The chemical problem at this site is its mixed surface: strands bearing aromatic and aliphatic side chains lie beside helical and loop segments that carry charges. A binder has to cover the oily parts while finding partners for any polar groups it buries. The target is small ribosomal subunit protein bS6 from Verrucomicrobiota, and the binder is a nanobody, numbered sequentially rather than by an antibody scheme. All structures and binding outcomes here are computed, not measured.

Target sequence: MKHYESTFILDIQGKEDGVDAAIADIKSTIEALGGKVSGTQRMDRRKFERQAGKLDHGYYLGVSFQLAPTKLGELKAKFQFDERVYRQYHLAKESKPAPTAA

Starting nanobody: QVQLVESGGGSVQAGGSLRLSCAASGTTLSDYAMGWFRQAPGKEREGVAALISNIGLTYYADSVKGRFTVSLDNAKNTVYLQMNSLKPEDTALYYCAAGRMETGEVFDPSDYDYWGQGTQVTVSA

Predicted structure:
Amino acid sequence: MKHYESTFILDIQGKEDGVDAAIADIKSTIEALGGKVSGTQRMDRRKFERQAGKLDHGYYLGVSFQLAPTKLGELKAKFQFDERVYRQYHLAKESKPAPTAA
Amino acid sequence: QVQLVESGGGSVQAGGSLRLSCAASGTTLSDYAMGWFRQAPGKEREGVAALISNIGLTYYADSVKGRFTVSLDNAKNTVYLQMNSLKPEDTALYYCAAGRMETGEVFDPSDYDYWGQGTQVTVSA
């Protein structure tokens, strides 16, 4: 199991109400893969450049979770073609030098 | 043909600062995820900092957070790594990398398509 801090950018142009559904699906998918969600952070709508010189809006969502590294590919694939998820970026947290619980 | 050329490496005493540059040719860097990686002798290559400028995200390894800053100058097509409060453990060969990362692990080298040759940073006690 590794700890991940990941950013999902959700496409909110059509349905802001769908943010809660997307969060629930992300959490359920992580859990179905044997992971554990430790937290979510809503960073609200932000502007970004989808194309050079053109601004757009996305809902930035942070998710902290544990997952086996061998399952991250399946998590990525689940949402890669999900129209609600514009981008997903995963940061694996480095192992702590402190003792780990056995 | 995309080429990345690092510069700005050198020797410095602990507590000092250096600014690394990575100049690109053959493409516009604002369309890429830009990463800085480092490799010390006998260690595996590790991610240090990353910037995805079009969406306004930056990432830092825990070991450098608060000391290093990554930035992009679009006019010069150059990404920078400002390194402050340097420590002997920061001694490494530093690489610049670029990838079209729509989805990925930020510090996974396999998600980066183009790599520079590296610039050496040496921090003495």

Each variant is made from the best design so far, called the parent, and compared with it.

## Variant 1: position 106

The change is valine 106 to isoleucine in CDR3, where the valine rests on target Tyr89 and pairs its backbone with target His90. Predicted affinity holds level, so the parent stays. Isoleucine makes the same contacts, and its extra carbon apparently finds nothing useful to do.

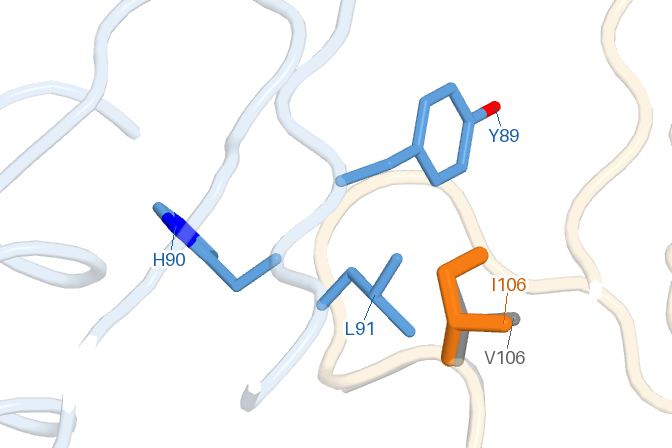
Valine 106 to isoleucine beside target Tyr89, His90 and Leu91, with the old side chain gray, the new one orange and target residues blue. These views use one predicted model apiece and draw its polar contacts as dashes; a bond that most other predictions lack is treated as absent in the text.

## Variant 2: positions 102 and 104

Two CDR3 changes come together: glutamate 102 to asparagine and glycine 104 to leucine. The glutamate lies against target Arg87, and the glycine forms backbone hydrogen bonds with target Gln88 and His90.

The result is a predicted gain, and this becomes the parent. Binder Asn102 hydrogen-bonds to Arg87 and pairs its backbone with Gln88. Binder Leu104 keeps the glycine's bonds and covers target Tyr89, which binder Met101 no longer packs against. Binder Asp111 also gains a salt bridge to target Lys76. Fuller strand pairing and added hydrophobic cover could both contribute.

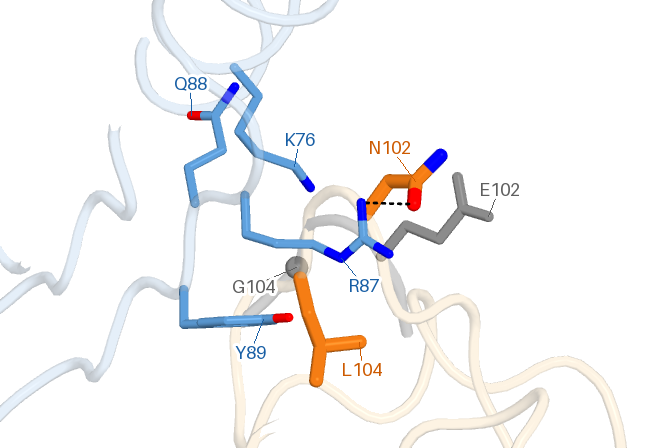
Glycine 104 to leucine and glutamate 102 to asparagine, with target Lys76, Arg87, Gln88 and Tyr89.

## Variant 3: positions 54, 59 and 111

Here the changes are asparagine 54 to aspartate and tyrosine 59 to phenylalanine in CDR2, plus aspartate 111 to glutamate in CDR3. On the target, the asparagine pairs with the backbone of Glu49 and Arg50, the tyrosine hydrogen-bonds to Thr7 and touches Tyr89 and Leu91, and the aspartate bridges to Lys76.

Predicted affinity rises, and all three are carried forward. Binder Asp54 keeps the backbone bonds and adds a salt bridge to target Arg87. Binder Phe59 retains only the Tyr89 contact, while binder Glu111 preserves the Lys76 bridge. The new charge pair is a plausible cause, though it is not isolated.

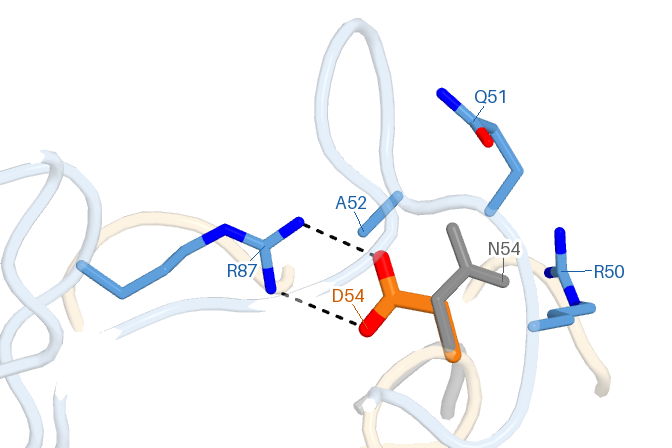
Asparagine 54 to aspartate, with target Arg50, Gln51, Ala52 and Arg87.

## Variant 4: position 54

Changing aspartate 54 to methionine replaces the residue that bridges to target Arg87 and pairs with the backbone of target Glu49 and Arg50. This gives a predicted loss. Methionine still lies against target Arg50 and Ala52, but the salt bridge and the Arg50 backbone bond disappear. A flexible, uncharged chain seems to offer too little in return.

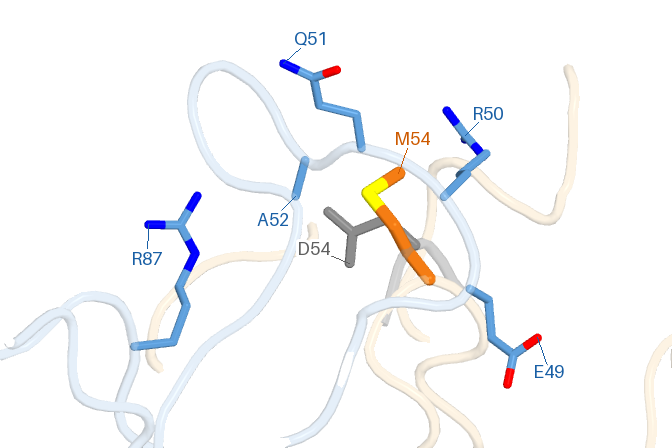
Aspartate 54 to methionine, with target Glu49, Arg50, Ala52 and Arg87.

## Variant 5: positions 103, 106 and 111

This variant combines threonine 103 to asparagine, valine 106 to leucine and glutamate 111 to tyrosine. On the target, the threonine touches Lys76 and Gln88, the valine sits on Tyr89 and His90, and the glutamate pairs with Lys76.

Predicted affinity falls. Binder Asn103 takes over the backbone bond to Gln88 from binder Asn102, and the leucine additionally reaches target Leu91. Lys76, however, loses its contact with position 103 and gets only a neutral hydrogen bond from the tyrosine, which may outweigh the added packing.

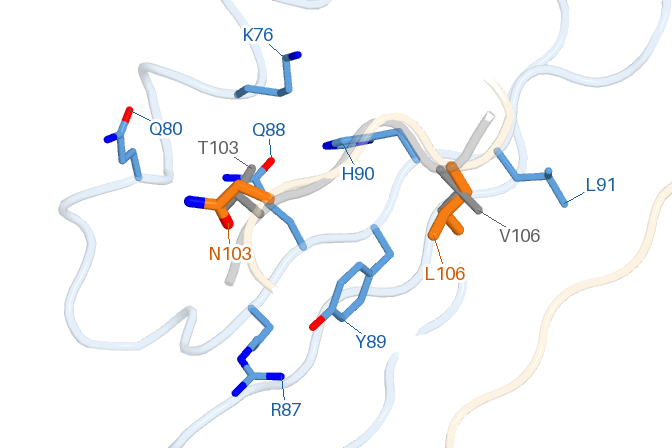
Valine 106 to leucine and threonine 103 to asparagine, with target Lys76, Gln88, Tyr89, His90 and Leu91.

## Variant 6: positions 55, 56 and 104

The changes are isoleucine 55 to asparagine, glycine 56 to serine and leucine 104 to methionine. Both the isoleucine and the leucine contact target Tyr89; the isoleucine also meets target Phe48 and the backbone of Glu49, a residue the glycine only grazes.

A predicted loss follows. Serine hydrogen-bonds to Glu49 and methionine reproduces the leucine's contacts, but binder Asn55 keeps only Phe48. A polar amide is probably a poor substitute for hydrocarbon between aromatic rings.

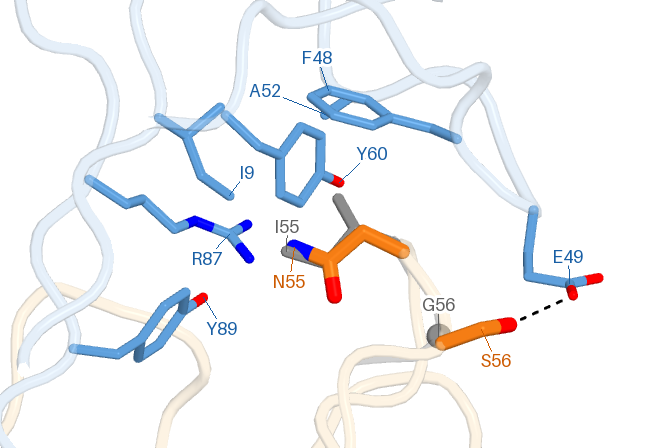
Isoleucine 55 to asparagine and glycine 56 to serine, with target Phe48, Glu49 and Tyr89.

## Variant 7: positions 52, 104 and 107

Next come isoleucine 52 to alanine, leucine 104 to tyrosine and phenylalanine 107 to leucine. The first two old side chains sit against target Tyr89, and the phenylalanine covers target Leu91.

Predicted affinity falls sharply. Binder Tyr104 contacts target Leu72, Lys76 and His90 instead of Tyr89, and both it and binder Asn102 lose their backbone bonds to target Gln88. The smaller residues at 52 and 107 keep their partners. Disturbed strand pairing and thinner hydrophobic cover are both likely costs.

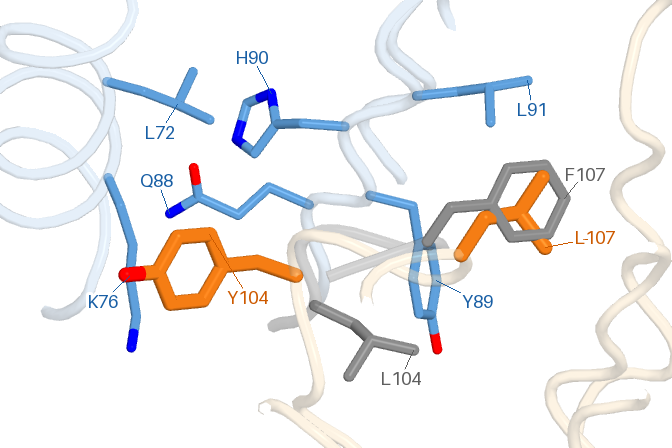
Leucine 104 to tyrosine and phenylalanine 107 to leucine, with target Leu72, Lys76, Gln88, Tyr89 and Leu91.

## Variant 8: positions 53, 59 and 105

Serine 53 to aspartate joins phenylalanine 59 to isoleucine and glutamate 105 to aspartate. On the target, the serine brushes Glu49, the phenylalanine lies on Tyr89 and the glutamate touches Leu72.

The predicted loss is large. Binder Asp53 gains a salt bridge to target Arg50, Ile59 trades Tyr89 for target Leu91, and Asp105 still touches Leu72. Losing the ring at 59 may hurt, but the contacts do not explain so steep a drop.

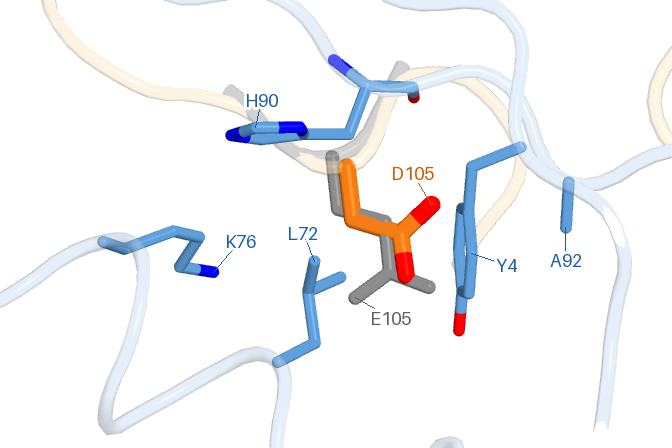
Glutamate 105 to aspartate, with target Tyr4, Leu72, Lys76 and His90.

## Variant 9: positions 30 and 55

This pair is serine 30 to aspartate in CDR1 and isoleucine 55 to phenylalanine. The serine's backbone bonds to target Arg50, while the isoleucine contacts target Phe48, Glu49 and Tyr89.

Predicted affinity falls, even though the new ring reaches widely, adding target Ile9, Ala52, Tyr60, Tyr86 and Arg87. Binder Asp30 and Asp54 now both bridge to Arg50, and Asp54 gives up Arg87 and its backbone bond to Arg50. The bulky ring may displace its neighbor, or the added acid may upset the charge arrangement.

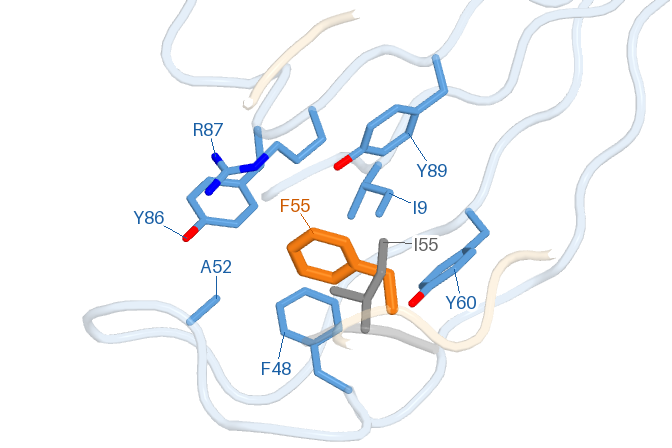
Isoleucine 55 to phenylalanine, with target Ile9, Phe48, Tyr60, Tyr86, Arg87 and Tyr89.

## Variant 10: positions 30, 54 and 106

The changes are serine 30 to histidine, aspartate 54 to glutamate and valine 106 to threonine. On the target, the serine bonds to Arg50, the aspartate bridges to Arg87, and the valine rests on Tyr89 and His90.

This brings a predicted loss. Histidine hydrogen-bonds to Arg50, but the longer glutamate misses Arg87 despite having the same charge. Threonine gains a bond to the His90 backbone and loses the valine's packing. Either missing interaction could be responsible.

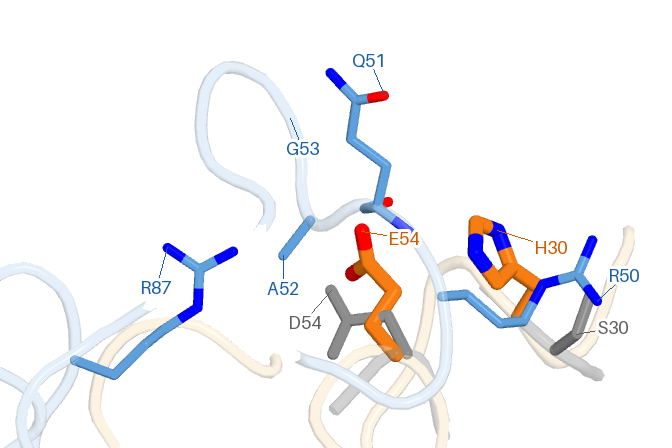
Aspartate 54 to glutamate and serine 30 to histidine, with target Arg50, Ala52 and Arg87.

## Variant 11: positions 53, 59 and 106

Serine 53 to threonine, at a position that only skims the target, accompanies phenylalanine 59 to isoleucine and valine 106 to asparagine. The phenylalanine and valine both contact target Tyr89.

Predicted affinity falls. Threonine remains peripheral, isoleucine touches target Leu91 instead, and asparagine keeps just the backbone bond to target His90. Tyr89 thus loses two nonpolar neighbors, the likeliest explanation.

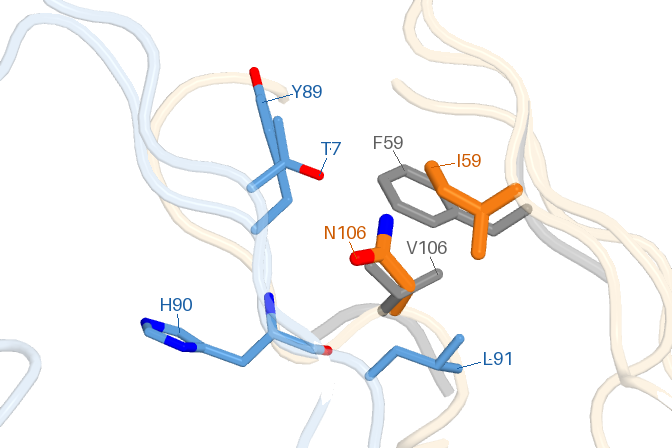
Valine 106 to asparagine and phenylalanine 59 to isoleucine, with target Thr7, Tyr89, His90 and Leu91.

## Variant 12: position 102

The single change is asparagine 102 to glutamine. In the current parent, the asparagine's only steady contact is a backbone bond to target Gln88. Predicted affinity is essentially unchanged, and the parent is retained. Glutamine makes the same bond, so side-chain length seems to matter little between these amides.

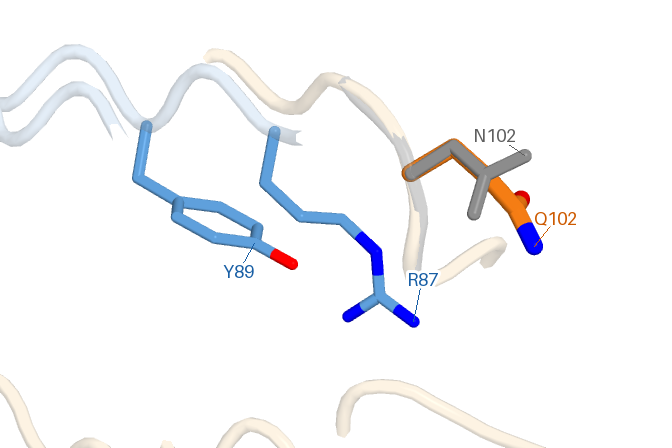
Asparagine 102 to glutamine, with target Arg87 and Tyr89.

## Variant 13: positions 56, 57 and 107

Here glycine 56 to serine comes with leucine 57 to arginine and phenylalanine 107 to histidine. On the target, the glycine grazes Glu49, the leucine nestles among Thr7, Tyr60 and Tyr89, and the phenylalanine covers Leu91.

The outcome is a large predicted loss. Serine bonds to Glu49 and histidine stays on Leu91, but arginine exchanges all the leucine's packing for a hydrogen bond to Thr7. Making two hydrophobic contacts polar probably costs much more than the new bonds return.

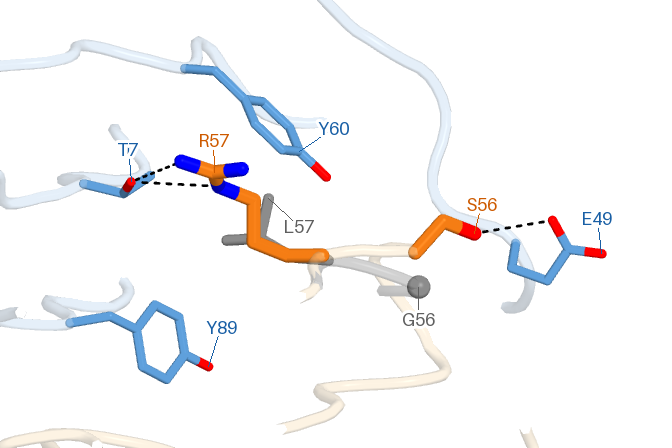
Leucine 57 to arginine and glycine 56 to serine, with target Thr7, Glu49, Tyr60 and Tyr89.

## Variant 14: position 103

Threonine 103 to histidine alters a residue lying against target Lys76 and Gln88. Predicted affinity rises, making this the new parent. Histidine leaves Lys76 and packs against target Gln80, Arg87 and Gln88. It hydrogen-bonds to Gln88 and also takes over the backbone bond from binder Asn102. A flat ring that can both pack and hydrogen-bond appears well suited to this polar patch.

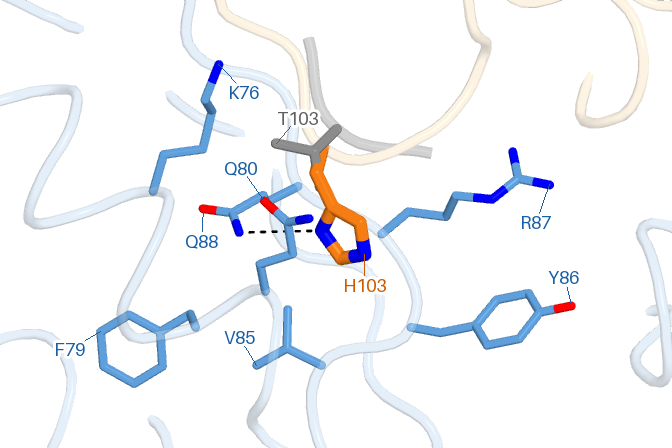
Threonine 103 to histidine, with target Lys76, Gln80, Arg87 and Gln88.

## Variant 15: positions 54 and 103

Aspartate 54 to phenylalanine is combined with histidine 103 to arginine. Both old residues engage target Arg87, and the histidine also holds target Gln80 and Gln88.

Predicted affinity falls steeply. Phenylalanine picks up target Phe48 but loses the salt bridge, while arginine hardly reaches Gln88. The histidine's network is gone, perhaps because a long cation is unwelcome near target Lys76 and Arg87.

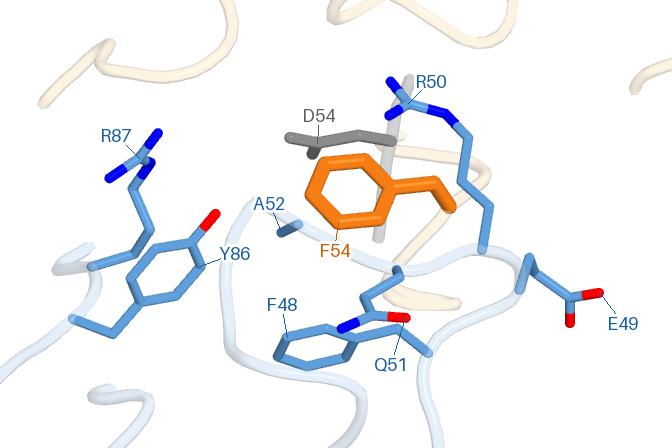
Aspartate 54 to phenylalanine, with target Phe48, Arg50, Ala52 and Arg87.

## Variant 16: positions 53, 54 and 59

The changes are serine 53 to glycine, aspartate 54 to tyrosine and phenylalanine 59 to leucine. On the target, the serine skims Glu49 and Arg50, the aspartate bridges to Arg87, and the phenylalanine now covers both Tyr89 and Leu91.

There is a predicted loss. Glycine stays peripheral, and tyrosine swaps the salt bridge for packing on target Phe48 and a hydrogen bond to target Tyr86. Leucine makes no lasting contact, so uncovering the hydrophobic strand surface may be part of the cost.

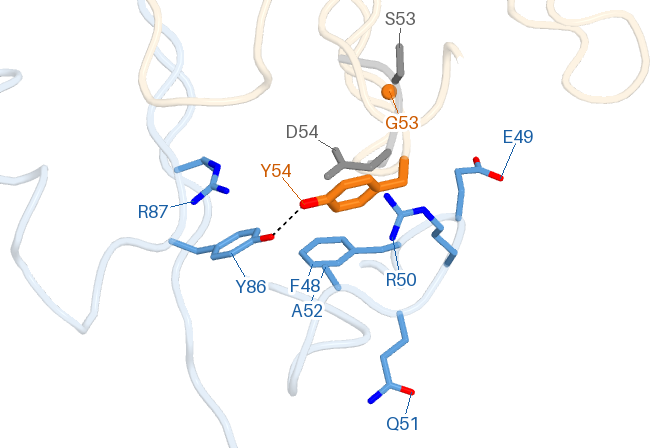
Aspartate 54 to tyrosine and serine 53 to glycine, with target Phe48, Glu49, Arg50, Tyr86 and Arg87.

## Variant 17: positions 54 and 104

Aspartate 54 to phenylalanine is paired with leucine 104 to glycine, replacing one partner of target Arg87 and one of target Tyr89.

Predicted affinity stays about level, and the parent stands. Phenylalanine again meets target Phe48, glycine preserves the backbone bonds to target Gln88 and His90, and binder Met101 returns to Tyr89. Aromatic packing may compensate for the salt bridge in a way methionine at 54 does not. This also points to the arginine as the main problem in variant 15, although the glycine could be masking a cost here.

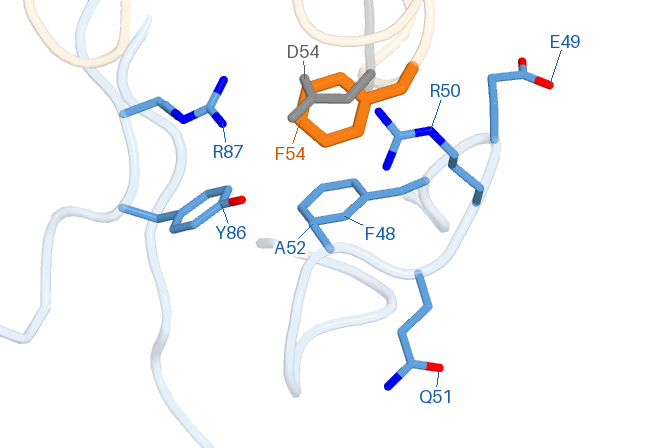
Aspartate 54 to phenylalanine, with target Phe48, Glu49, Arg50, Ala52 and Arg87.

## What the predictions favor

The best design is variant 14, a large predicted gain over the start with a confidently modelled interface. It carries Asp54, Phe59, Asn102, His103, Leu104 and Glu111.

Final nanobody: QVQLVESGGGSVQAGGSLRLSCAASGTTLSDYAMGWFRQAPGKEREGVAALISDIGLTFYADSVKGRFTVSLDNAKNTVYLQMNSLKPEDTALYYCAAGRMNHLEVFDPSEYDYWGQGTQVTVSA

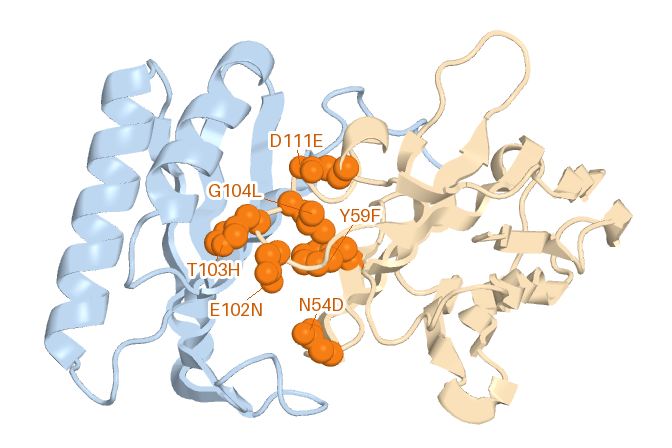
The final complex, with the target pale blue, the binder pale orange and side chains that differ from the start as orange spheres.

The predictions favor a CDR3 whose backbone, at positions 103, 104 and 106, pairs with target Gln88 and His90. Around that pairing, binder Ile52, Ile55, Leu57, Phe59, Leu104, Val106 and Phe107 cover target Tyr89 and nearby Phe48, Tyr60 and Leu91. Position 106 accepts valine or isoleucine, and 102 accepts either amide.

At the polar margins, the favored binder residues are histidine at 103, the only gain isolated to one change, and acids at 54 and 111 facing target Arg87 and Lys76. Phenylalanine at 54 is a workable alternative alongside glycine at 104.

Designs fare worse in the predictions when they put polar residues in the hydrophobic cluster, remove the ring at 59, enlarge 55 or 104 to an aromatic, or place arginine at 103, though all of these come with other changes. Avoid trading that packing or backbone pairing for extra bonds to target Glu49 and Arg50.